# Nanobody mutations against ribosomal RNA small subunit methyltransferase E

The target is ribosomal RNA small subunit methyltransferase E from Lactobacillaceae.

Target sequence: MQRYFLNEPINDTIRLTAKNDIFKHFGKVLRARVGSKAEFVSNNLEICLGEVTLIDSEVINIKVVDRYYSNVELPIDVTLVVSPLKNDRSDWFIQKATELGVKTIVFTSMKRTVADWRKQQEKKIKRFNKIAQAAAEQAHRLVVPEIIFSMWQDTIKMPKNTGLVAWEESARDGESAALIAAVSAVPSGKKLVCVFGPEGGLTENEIEELRLQNFELAGLGPRILRAETAPLYAMSAISVLRELN

Starting nanobody, numbered sequentially along the chain: QVQLVESGGGLVQAGGSLRLSCAASGNTISGFPMGWYRQTPGSQRELVATIVPNYGPNAGNTNYVDSVKGRFTISGDNAKNTVYLQMSSLKPEDTAVYYCNLQRKERGEPESYHYWGQGTQVTVSS

The predicted pose of the binder on its target:
């Protein structure tokens, strides 16, 4: 069943015009007709099943035929802090992190970051928001992740209940236990911030800055993970620990 | 089995404050509409306030009946699976039994299923 987000209350009917991107996607790309059905998520997490009653070149009218509620979101607020990546690797990462239940993705340049997005941030944010929205719709989530570009010094000072940083050199005793313990201890509704380095890794100075901001070091197992893979590994572990355990 | 247990009611003078609590078990409060209703003898239960607690960057959506706006605040604590009603500037007309409600609705079911607590008495004396 196709799902769309609306940023408004949903009453008995939905009217879509060309001003709404849903009109183009549902009406033109998917070629909806009278009797076609889709789900719409309201601004208060209500899931509405809609049925097309009229469609022409200018409007789609939809009646709401069912309403229901679901709890599919992670019980904790997860923020992934990652480096900008080259090419379409960030696109793939956003899509998969969204599927796994992330609430916020923060892109921040680090000492060993190679990609430079400074002149393209506004255009990239628009693109990333569309990717996150489509991925959230396909995964049947109730929220779209927030995508943020932020400076390193502001990023490491963000409010949080718990902070973790994945660092390859942190393969000391209990690195998996540190991840498990930290994730398990986060109270429901509270924020977990996880930091991951670029391809070249985090420097020792960056790790010290994070320690001063109460981030705990954690390893992600015995194999080397790529920069876009490591955050997804952590998201999977979080899901297992908080949804399946 | 979903259970809701209210507490915090009592006798209070006009202008005073009370905080009602509704502890839920058997169902998470997150993502489900919850609310406080009140009832006086001979009347139907009336809605006072609602919340849909959530986790992410979206704040829980709240709604209030006009007679309590600015005086009552509904909130949720997901870690305790509990919803609160903070009542301030209480008036004698706020005297009622207050009930907590949790609504579940599965896709395709004709109507919502409502879970109710036992009620807690609030009495406001002049």
């Amino acid at each position: 069943m196709q799902r769309y987000f609306l940023n408004e209350p949903i009453n008995d009917t939905i009217r879509l015009t060309a001003k709404n991107d849903i009109f183009k996607h549902f009406g033109k790309v998917l070629r909806a007709r009278v009797g076609s059905k889709a789900e719409f998520v309201s601004n208060n997490l209500e899931i509405c099943l809609g049925e097309v009653t009229l469609i022409d070149s200018e409007v789609i009218n939809i009646k709401v035929v069912d309403r229901y509620y679901s709890n599919v979101e992670l019980p904790i607020d997860v923020t992934l802090v990652v480096s900008p990546l080259k090419n379409d690797r960030s696109d793939w990462f956003i899509q998969k992190a969204t599927e796994l239940g992330v609430k916020t993705i923060v892109f921040t340049s680090m000492k060993r970051t190679v990609a430079d997005w400074r002149k393209q941030q506004e255009k990239k944010i628009k693109r990333f928001n569309k990717i996150a929205q489509a991925a959230a719709e396909q995964a049947h989530r109730l929220v779209v992740p927030e995508i943020i570009f932020s400076m390193w010094q502001d990023t490491i000072k963000m409010p949080k209940n718990t902070g973790l940083v994945a660092w390859e050199e942190s393969a000391r005793d209990g690195e998996s236990a540190a991840l498990i313990a930290a994730v398990s201890a986060v109270p429901s509704g509270k924020k977990l911030v996880c930091v991951f380095g670029p391809e070249g890794g985090l420097t020792e100075n960056e790790i010290e800055e994070l320690r001063l901001q109460n981030f705990e070091l954690a390893g992600l197992g015995p194999r080397i993970l790529r920069a876009e893979t490591a955050p997804l590994y952590a998201m999977s572990a979080i899901s297992v620990l908080r949804e399946l355990n | 089995q979903v259970q809701l247990v209210e507490s915090g009611g009592g006798l209070v003078q006009a202008g005073g404050s009370l905080r009602l609590s509704c502890a839920a078990s058997g169902n998470t409060i997150s993502g489900f509409p919850m609310g406080w209703y009140r009832q006086t003898p001979g009347s139907q239960r009336e809605l006072v306030a609602t919340i849909v607690p959530n986790y992410g960057p979206n704040a829980g959506n709240t709604n209030y009946v006009d007679s309590v706006k600015g005086r009552f605040t509904i909130s949720g604590d997901n870690a305790k699976n509990t919803v609160y009603l903070q009542m301030s500037s209480l008036k004698p007309e706020d005297t009622a039994v207050y009930y907590c409600n949790l609504q579940r609705k599965e896709r395709g079911e004709p109507e919502s299923y409502h879970y109710w607590g036992q009620g807690t008495q609030v009495t406001v004396s002049s």

However plausible, the structures and binding effects described here are computed predictions, not measurements.

## V52Y/N54T/Y55I

V52Y/N54T/Y55I improves predicted binding over the starting design. All three positions lie in CDR2. Binder Tyr55 only grazes target Asn71, Lys103 and Gly189, whereas Ile55 settles against Leu45, Glu73, Lys103 and Val143. A compact aliphatic group may suit this patch of hydrophobic side chains and charged residues' carbon stems.

Binder Tyr52 rests on target Asn44, where valine meets Leu45, and Thr54 stays peripheral. Binder Pro53 gains packing with target Tyr69 and binder Asn61 a hydrogen bond to Asn44, while the binder's Thr28 and Lys105 lose some packing. No single mutation can be credited, and the triple mutant becomes the parent.

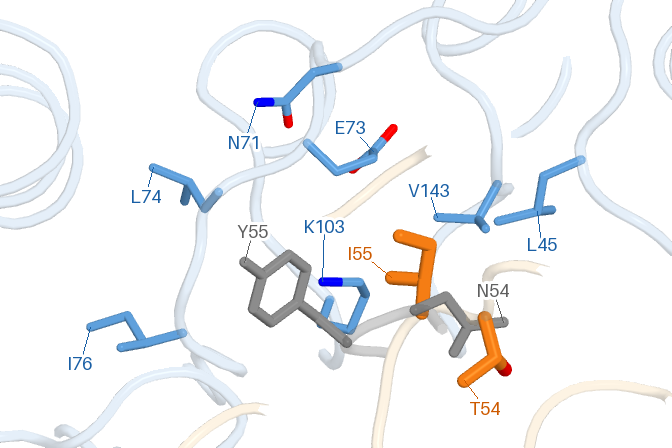
Y55I and N54T near target Leu45, Glu73, Lys103 and Val143, with old side chains gray, new ones orange and target residues blue. In every panel, a dashed line is a polar contact in that particular model; the text goes by what most predictions agree on, which may be fewer bonds.

## F32W

With F32W, the modelled interface improves. This CDR1 position lies against target Tyr69 and Asn71 both before and after the mutation. The partners are the same, so the larger indole ring probably covers them more fully. The gain belongs to Trp32 alone, and it is carried forward in the new parent.

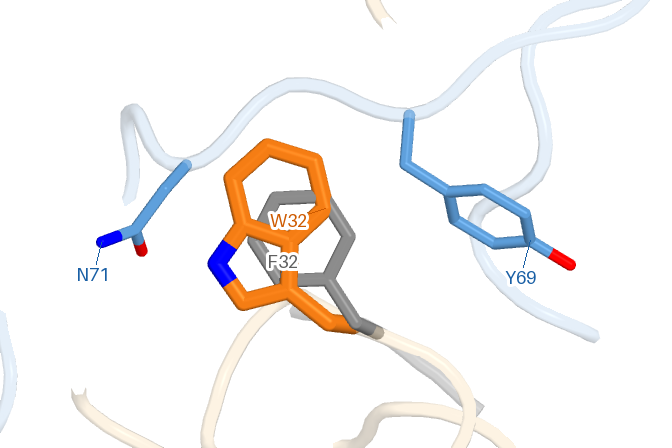
F32W beside target Tyr69 and Asn71.

## W32M/Y52S/K105Q

W32M/Y52S/K105Q is a far poorer predicted binder than the parent. It cannot be placed reliably on the target, so only the old contacts offer clues. In the parent, CDR3 Lys105 forms a salt bridge with target Asp66 and hydrogen bonds to the backbone of Arg67. Neutral glutamine cannot keep the charge pair. The other mutations remove the rings that meet target Tyr69, Asn71 and Asn44, and any of these losses could matter. The parent is kept.

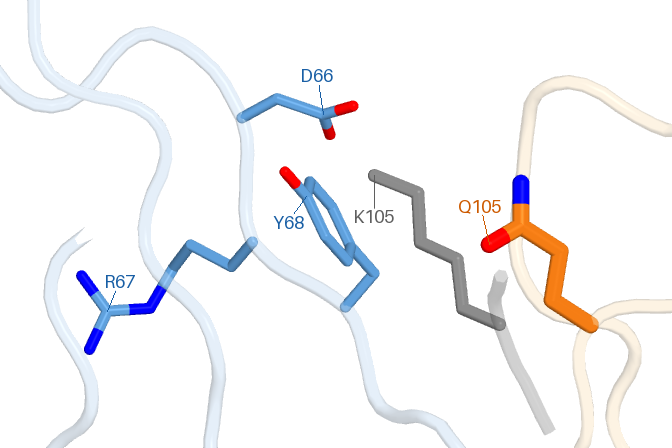
K105Q laid onto the parent's pose, near target Asp66, Arg67 and Tyr68.

## Y52H/P53Y/G108T

Y52H/P53Y/G108T sharply reduces predicted binding, and no dependable arrangement of the complex emerges. In the parent, binder Pro53 fits against target Leu45 and Tyr69, where a bulky tyrosine might crowd the surface or reshape CDR2. Binder His52 offers target Asn44 a smaller ring. In CDR3, threonine may restrict the backbone that Gly108 uses to hydrogen bond with target Asp66. None of these mutations is retained.

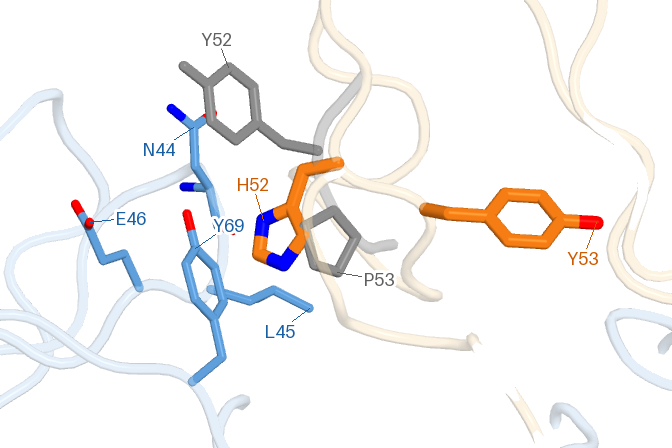
P53Y and Y52H superimposed on the parent's pose, with target Asn44, Leu45, Glu46 and Tyr69.

## G31Y/W32Y/Y52S

G31Y/W32Y/Y52S is predicted to destabilize the complex strongly. Binder Gly31 makes only glancing contact, while Tyr31 packs against target Asn71 and Glu73, hydrogen bonding to the former and to the backbone of the latter. However, binder Tyr32 keeps Tyr69 as a packing partner but loses Asn71.

Binder Ser52 still meets target Asn44, but binder Pro57 leaves target Asp77 and binder Asn61 loses its bond to the target's Asn43 backbone. The new CDR1 contacts apparently fail to offset these changes, and the parent stands.

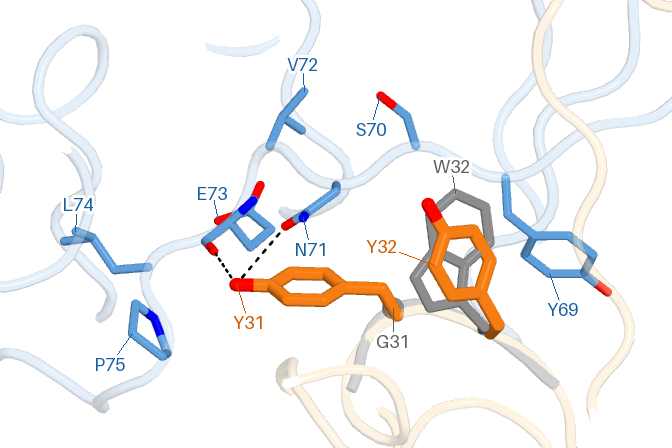
G31Y and W32Y along the target stretch from Tyr69 to Pro75.

## S30G/Y52R/E106P

The modelled interface deteriorates badly with S30G/Y52R/E106P, leaving the binder's position uncertain. In the parent, binder Ser30 only brushes target Asn71, and binder Glu106 skims Tyr68 and Tyr69. Proline could nevertheless distort CDR3 between the salt-bridging Lys105 and Arg107. Arg52 also replaces the ring on target Asn44 with a flexible cation. The mutant is dropped.

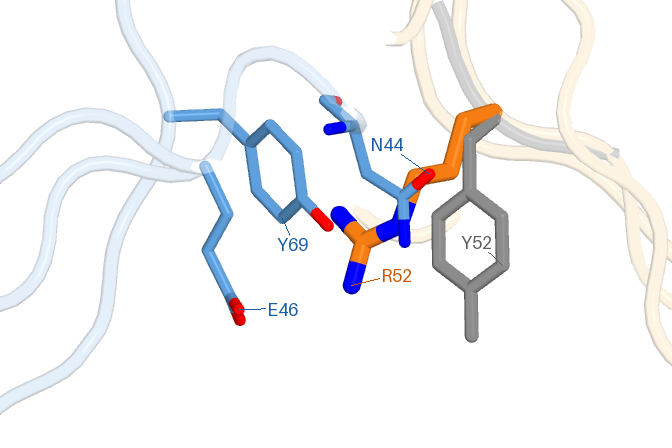
Y52R overlaid on the parent's pose, beside target Asn44, Glu46 and Tyr69.

## G31P/Y52H/I55L

Predicted binding is greatly reduced by G31P/Y52H/I55L, and the model is too uncertain to supply new contacts. Leucine preserves the hydrophobicity of binder Ile55 but presents a different shape to target Leu45 and Val143. Proline constrains the backbone next to binder Trp32, and histidine changes the ring facing target Asn44. Their effects cannot be separated, and the parent remains.

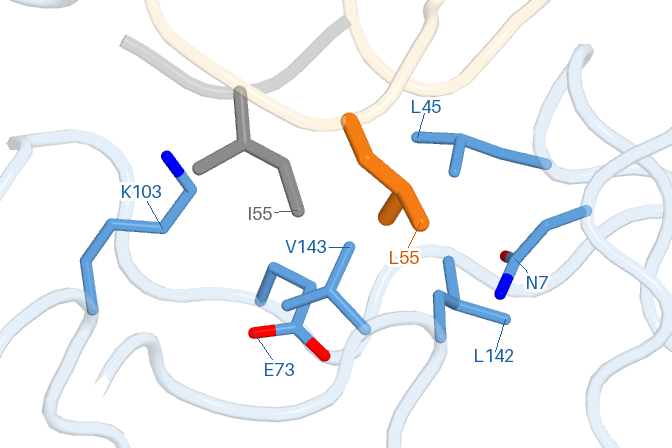
I55L placed on the parent's pose, among target Leu45, Glu73, Lys103 and Val143.

## W32Y/Y52R/G56S

W32Y/Y52R/G56S gives a much poorer predicted binder. Binder Tyr32 retains target Tyr69 and Asn71, adding packing with Ser70 and a hydrogen bond to the Asn71 backbone. Binder Arg52 trades packing on target Asn44 for a salt bridge with Glu46, but also approaches the target's Arg67, whose like charge may cancel the benefit.

Binder Ser56 has no stable partner, and the binder's Pro53, Pro57 and Asn61 lose contacts with target Leu45, Asp77 and Asn43, respectively. This suggests a looser fit around CDR2. The mutations are discarded.

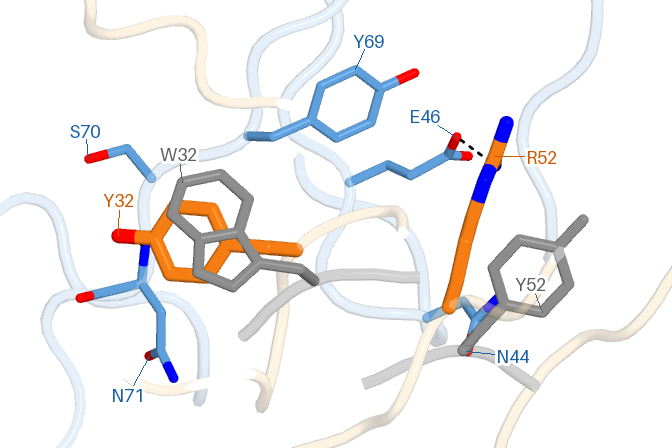
W32Y and Y52R with target Asn44, Glu46, Tyr69, Ser70 and Asn71.

## P33D/Y52E/G56I

P33D/Y52E/G56I is predicted to destabilize the complex severely, and yields no trustworthy binding geometry. In the parent, binder Pro33 and Tyr52 lean on target Tyr69 and Asn44, respectively. Carboxylates would probably be costly to bury in their place, and branched Ile56 may hinder a CDR2 conformation that glycine allows. The parent is retained.

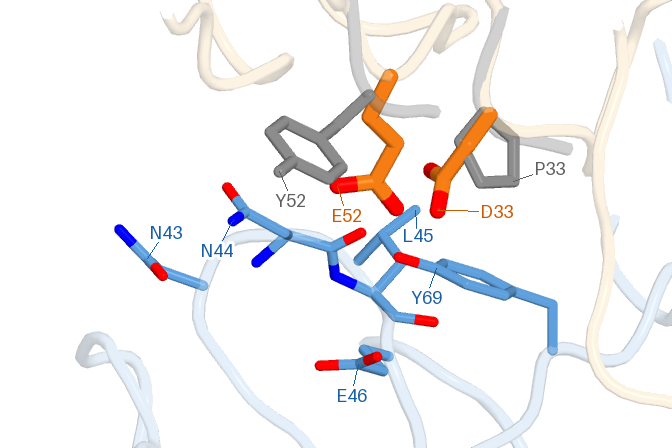
Y52E and P33D mapped onto the parent's pose, near target Asn44, Leu45, Glu46 and Tyr69.

## Y52E/G56A/K105G

With Y52E/G56A/K105G, predicted binding is again heavily reduced, and the binder finds no convincing placement. Glycine deletes the side chain through which binder Lys105 pairs with target Asp66. It may also loosen the main chain that bonds to the backbone of target Tyr69. Because the binder's Tyr52 and Gly56 change too, the lysine's share is unknown. Nothing is carried forward.

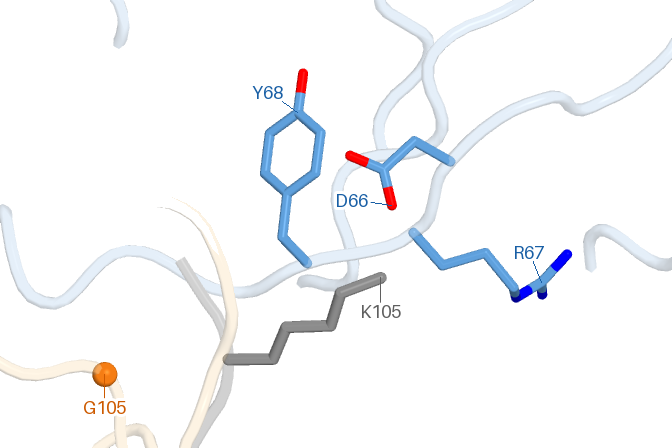
K105G laid onto the parent's pose, facing target Asp66, Arg67 and Tyr68.

## T54N/I55A/P57R

T54N/I55A/P57R is a better predicted binder than the parent. Where binder Pro57 simply rests on target Asp77, Arg57 forms a salt bridge with it and lies against both Asp77 and Lys103. Binder Ala55 gives up much of isoleucine's packing, but keeps target Glu73 and hydrogen bonds through its backbone to Lys103. The restored binder Asn54 still only grazes target Leu45.

The binder's Asn58 and framework Asn78 now meet target Gly189, and framework Ala79 reaches Pro187. The charge pair and broader footprint plausibly explain the gain, although no mutation is isolated. This mutant becomes the parent.

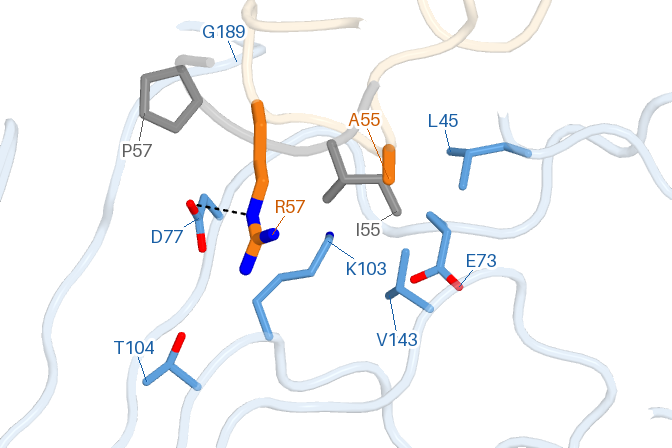
I55A and P57R with target Leu45, Glu73, Asp77, Lys103 and Gly189.

## S30A/G56E/G108T

The modelled interface deteriorates markedly with S30A/G56E/G108T. Binder Ala30, like serine, just brushes target Asn71. Binder Gly56 lies lightly along target Leu74 to Asp77, Gly189 and Lys190, whereas Glu56 holds no lasting contact. Binder Thr108 likewise loses glycine's faint contact with target Asp66.

Binder Ala55 no longer packs with target Glu73, nor binder Arg57 with Asp77 and Lys103, though Arg57 gains a bond to the Leu74 backbone and binder Asn61 gains packing on Asn44. Glutamate may be too large, or too negative near Asp77, for CDR2 to stay seated. The parent stays.

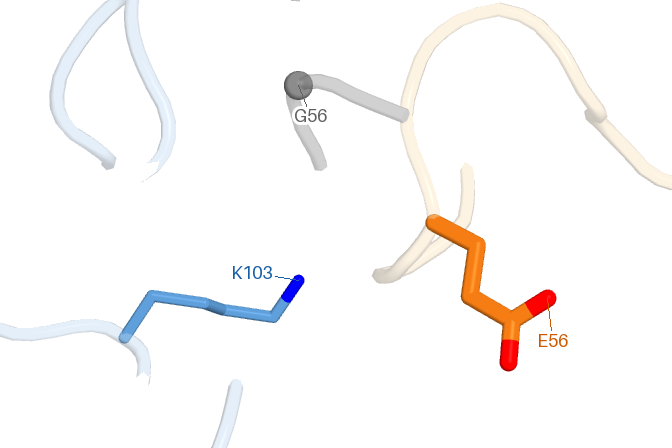
G56E near target Lys103, with the parent laid onto the mutant's pose.

## W32N/P33A/N58S

W32N/P33A/N58S reduces predicted binding drastically, with no reliable model of the complex. Shrinking binder Trp32 and Pro33 probably removes much of the nonpolar surface covering target Tyr69. Serine also shortens binder Asn58, which sits against target Gly189 in the parent. The mutant is set aside.

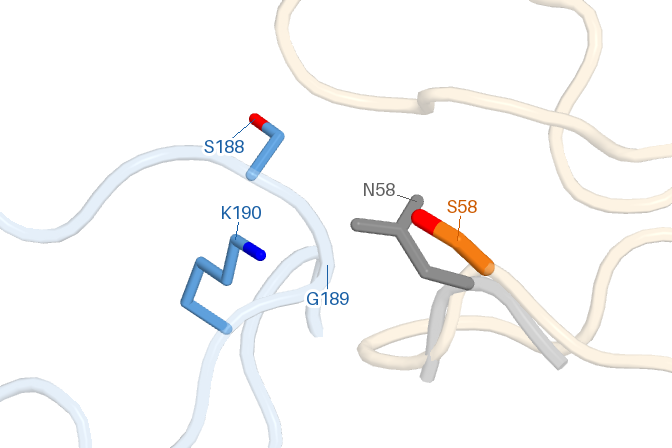
N58S overlaid on the parent's pose, beside target Ser188, Gly189 and Lys190.

## N58G

N58G leaves predicted binding essentially unchanged. Binder Gly58 only skims target Gly189, where asparagine packs, and binder Ala79 loses its packing with target Pro187. These contacts appear dispensable, which points to the CDR1 mutations as the likelier cause of the preceding result. The parent keeps Asn58.

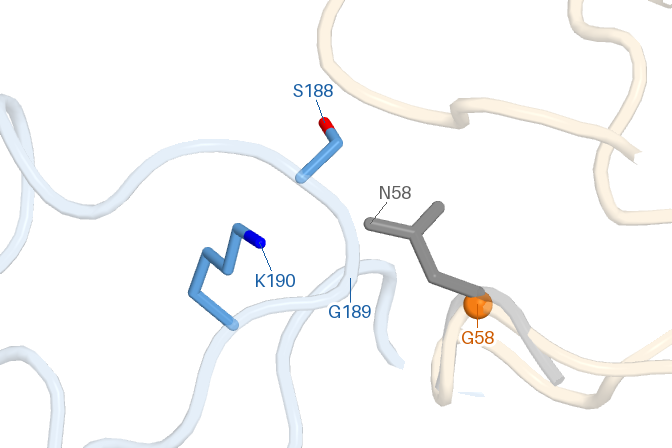
N58G next to target Ser188, Gly189 and Lys190.

## F32W/V52Y/Y55A/P57R

The best design overall carries F32W/V52Y/Y55A/P57R relative to the starting nanobody. It is a far better predicted binder, and its interface is modelled with confidence.

Final sequence: QVQLVESGGGLVQAGGSLRLSCAASGNTISGWPMGWYRQTPGSQRELVATIYPNAGRNAGNTNYVDSVKGRFTISGDNAKNTVYLQMSSLKPEDTAVYYCNLQRKERGEPESYHYWGQGTQVTVSS

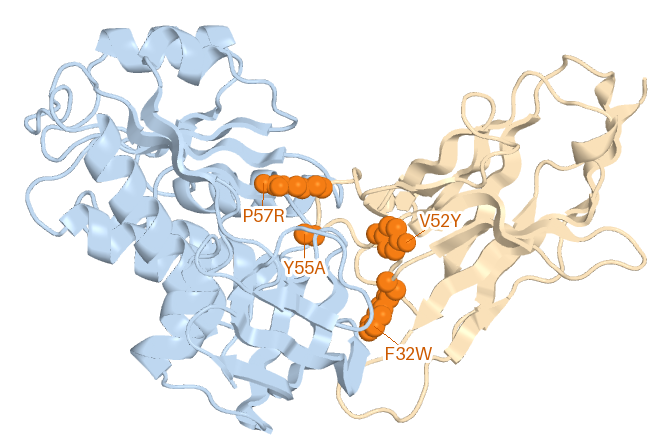
The whole final complex, with the target pale blue, the binder pale orange and side chains that differ from the start as orange spheres.

## What the target wants from a binder

The predictions favor a broad aromatic side chain at binder position 32, over target Tyr69 and Asn71. Tryptophan there is the only individually demonstrated gain, and binder Pro33 and Pro53 add to the packing around Tyr69. Tyrosine appears preferred at binder position 52, against target Asn44: every mutant replacing it fares far worse, though each also carries other mutations.

The favored design meets the target's acidic residues with long, positive side chains, pairing binder Arg57 with Asp77, Lys105 with Asp66 and Arg107 with Glu39, although Arg107 is never varied. Binder position 55 can be as small as alanine alongside Arg57, and position 58 tolerates glycine.

On the evidence of combined mutations, the predictions argue against shrinking binder Trp32, replacing Pro33 or Pro53, putting a charge at position 52, neutralizing Lys105, or adding side chains at Gly31, Gly56 or Gly108. They also disfavor new hydrogen bonds or salt bridges that come at the expense of the existing CDR2 fit.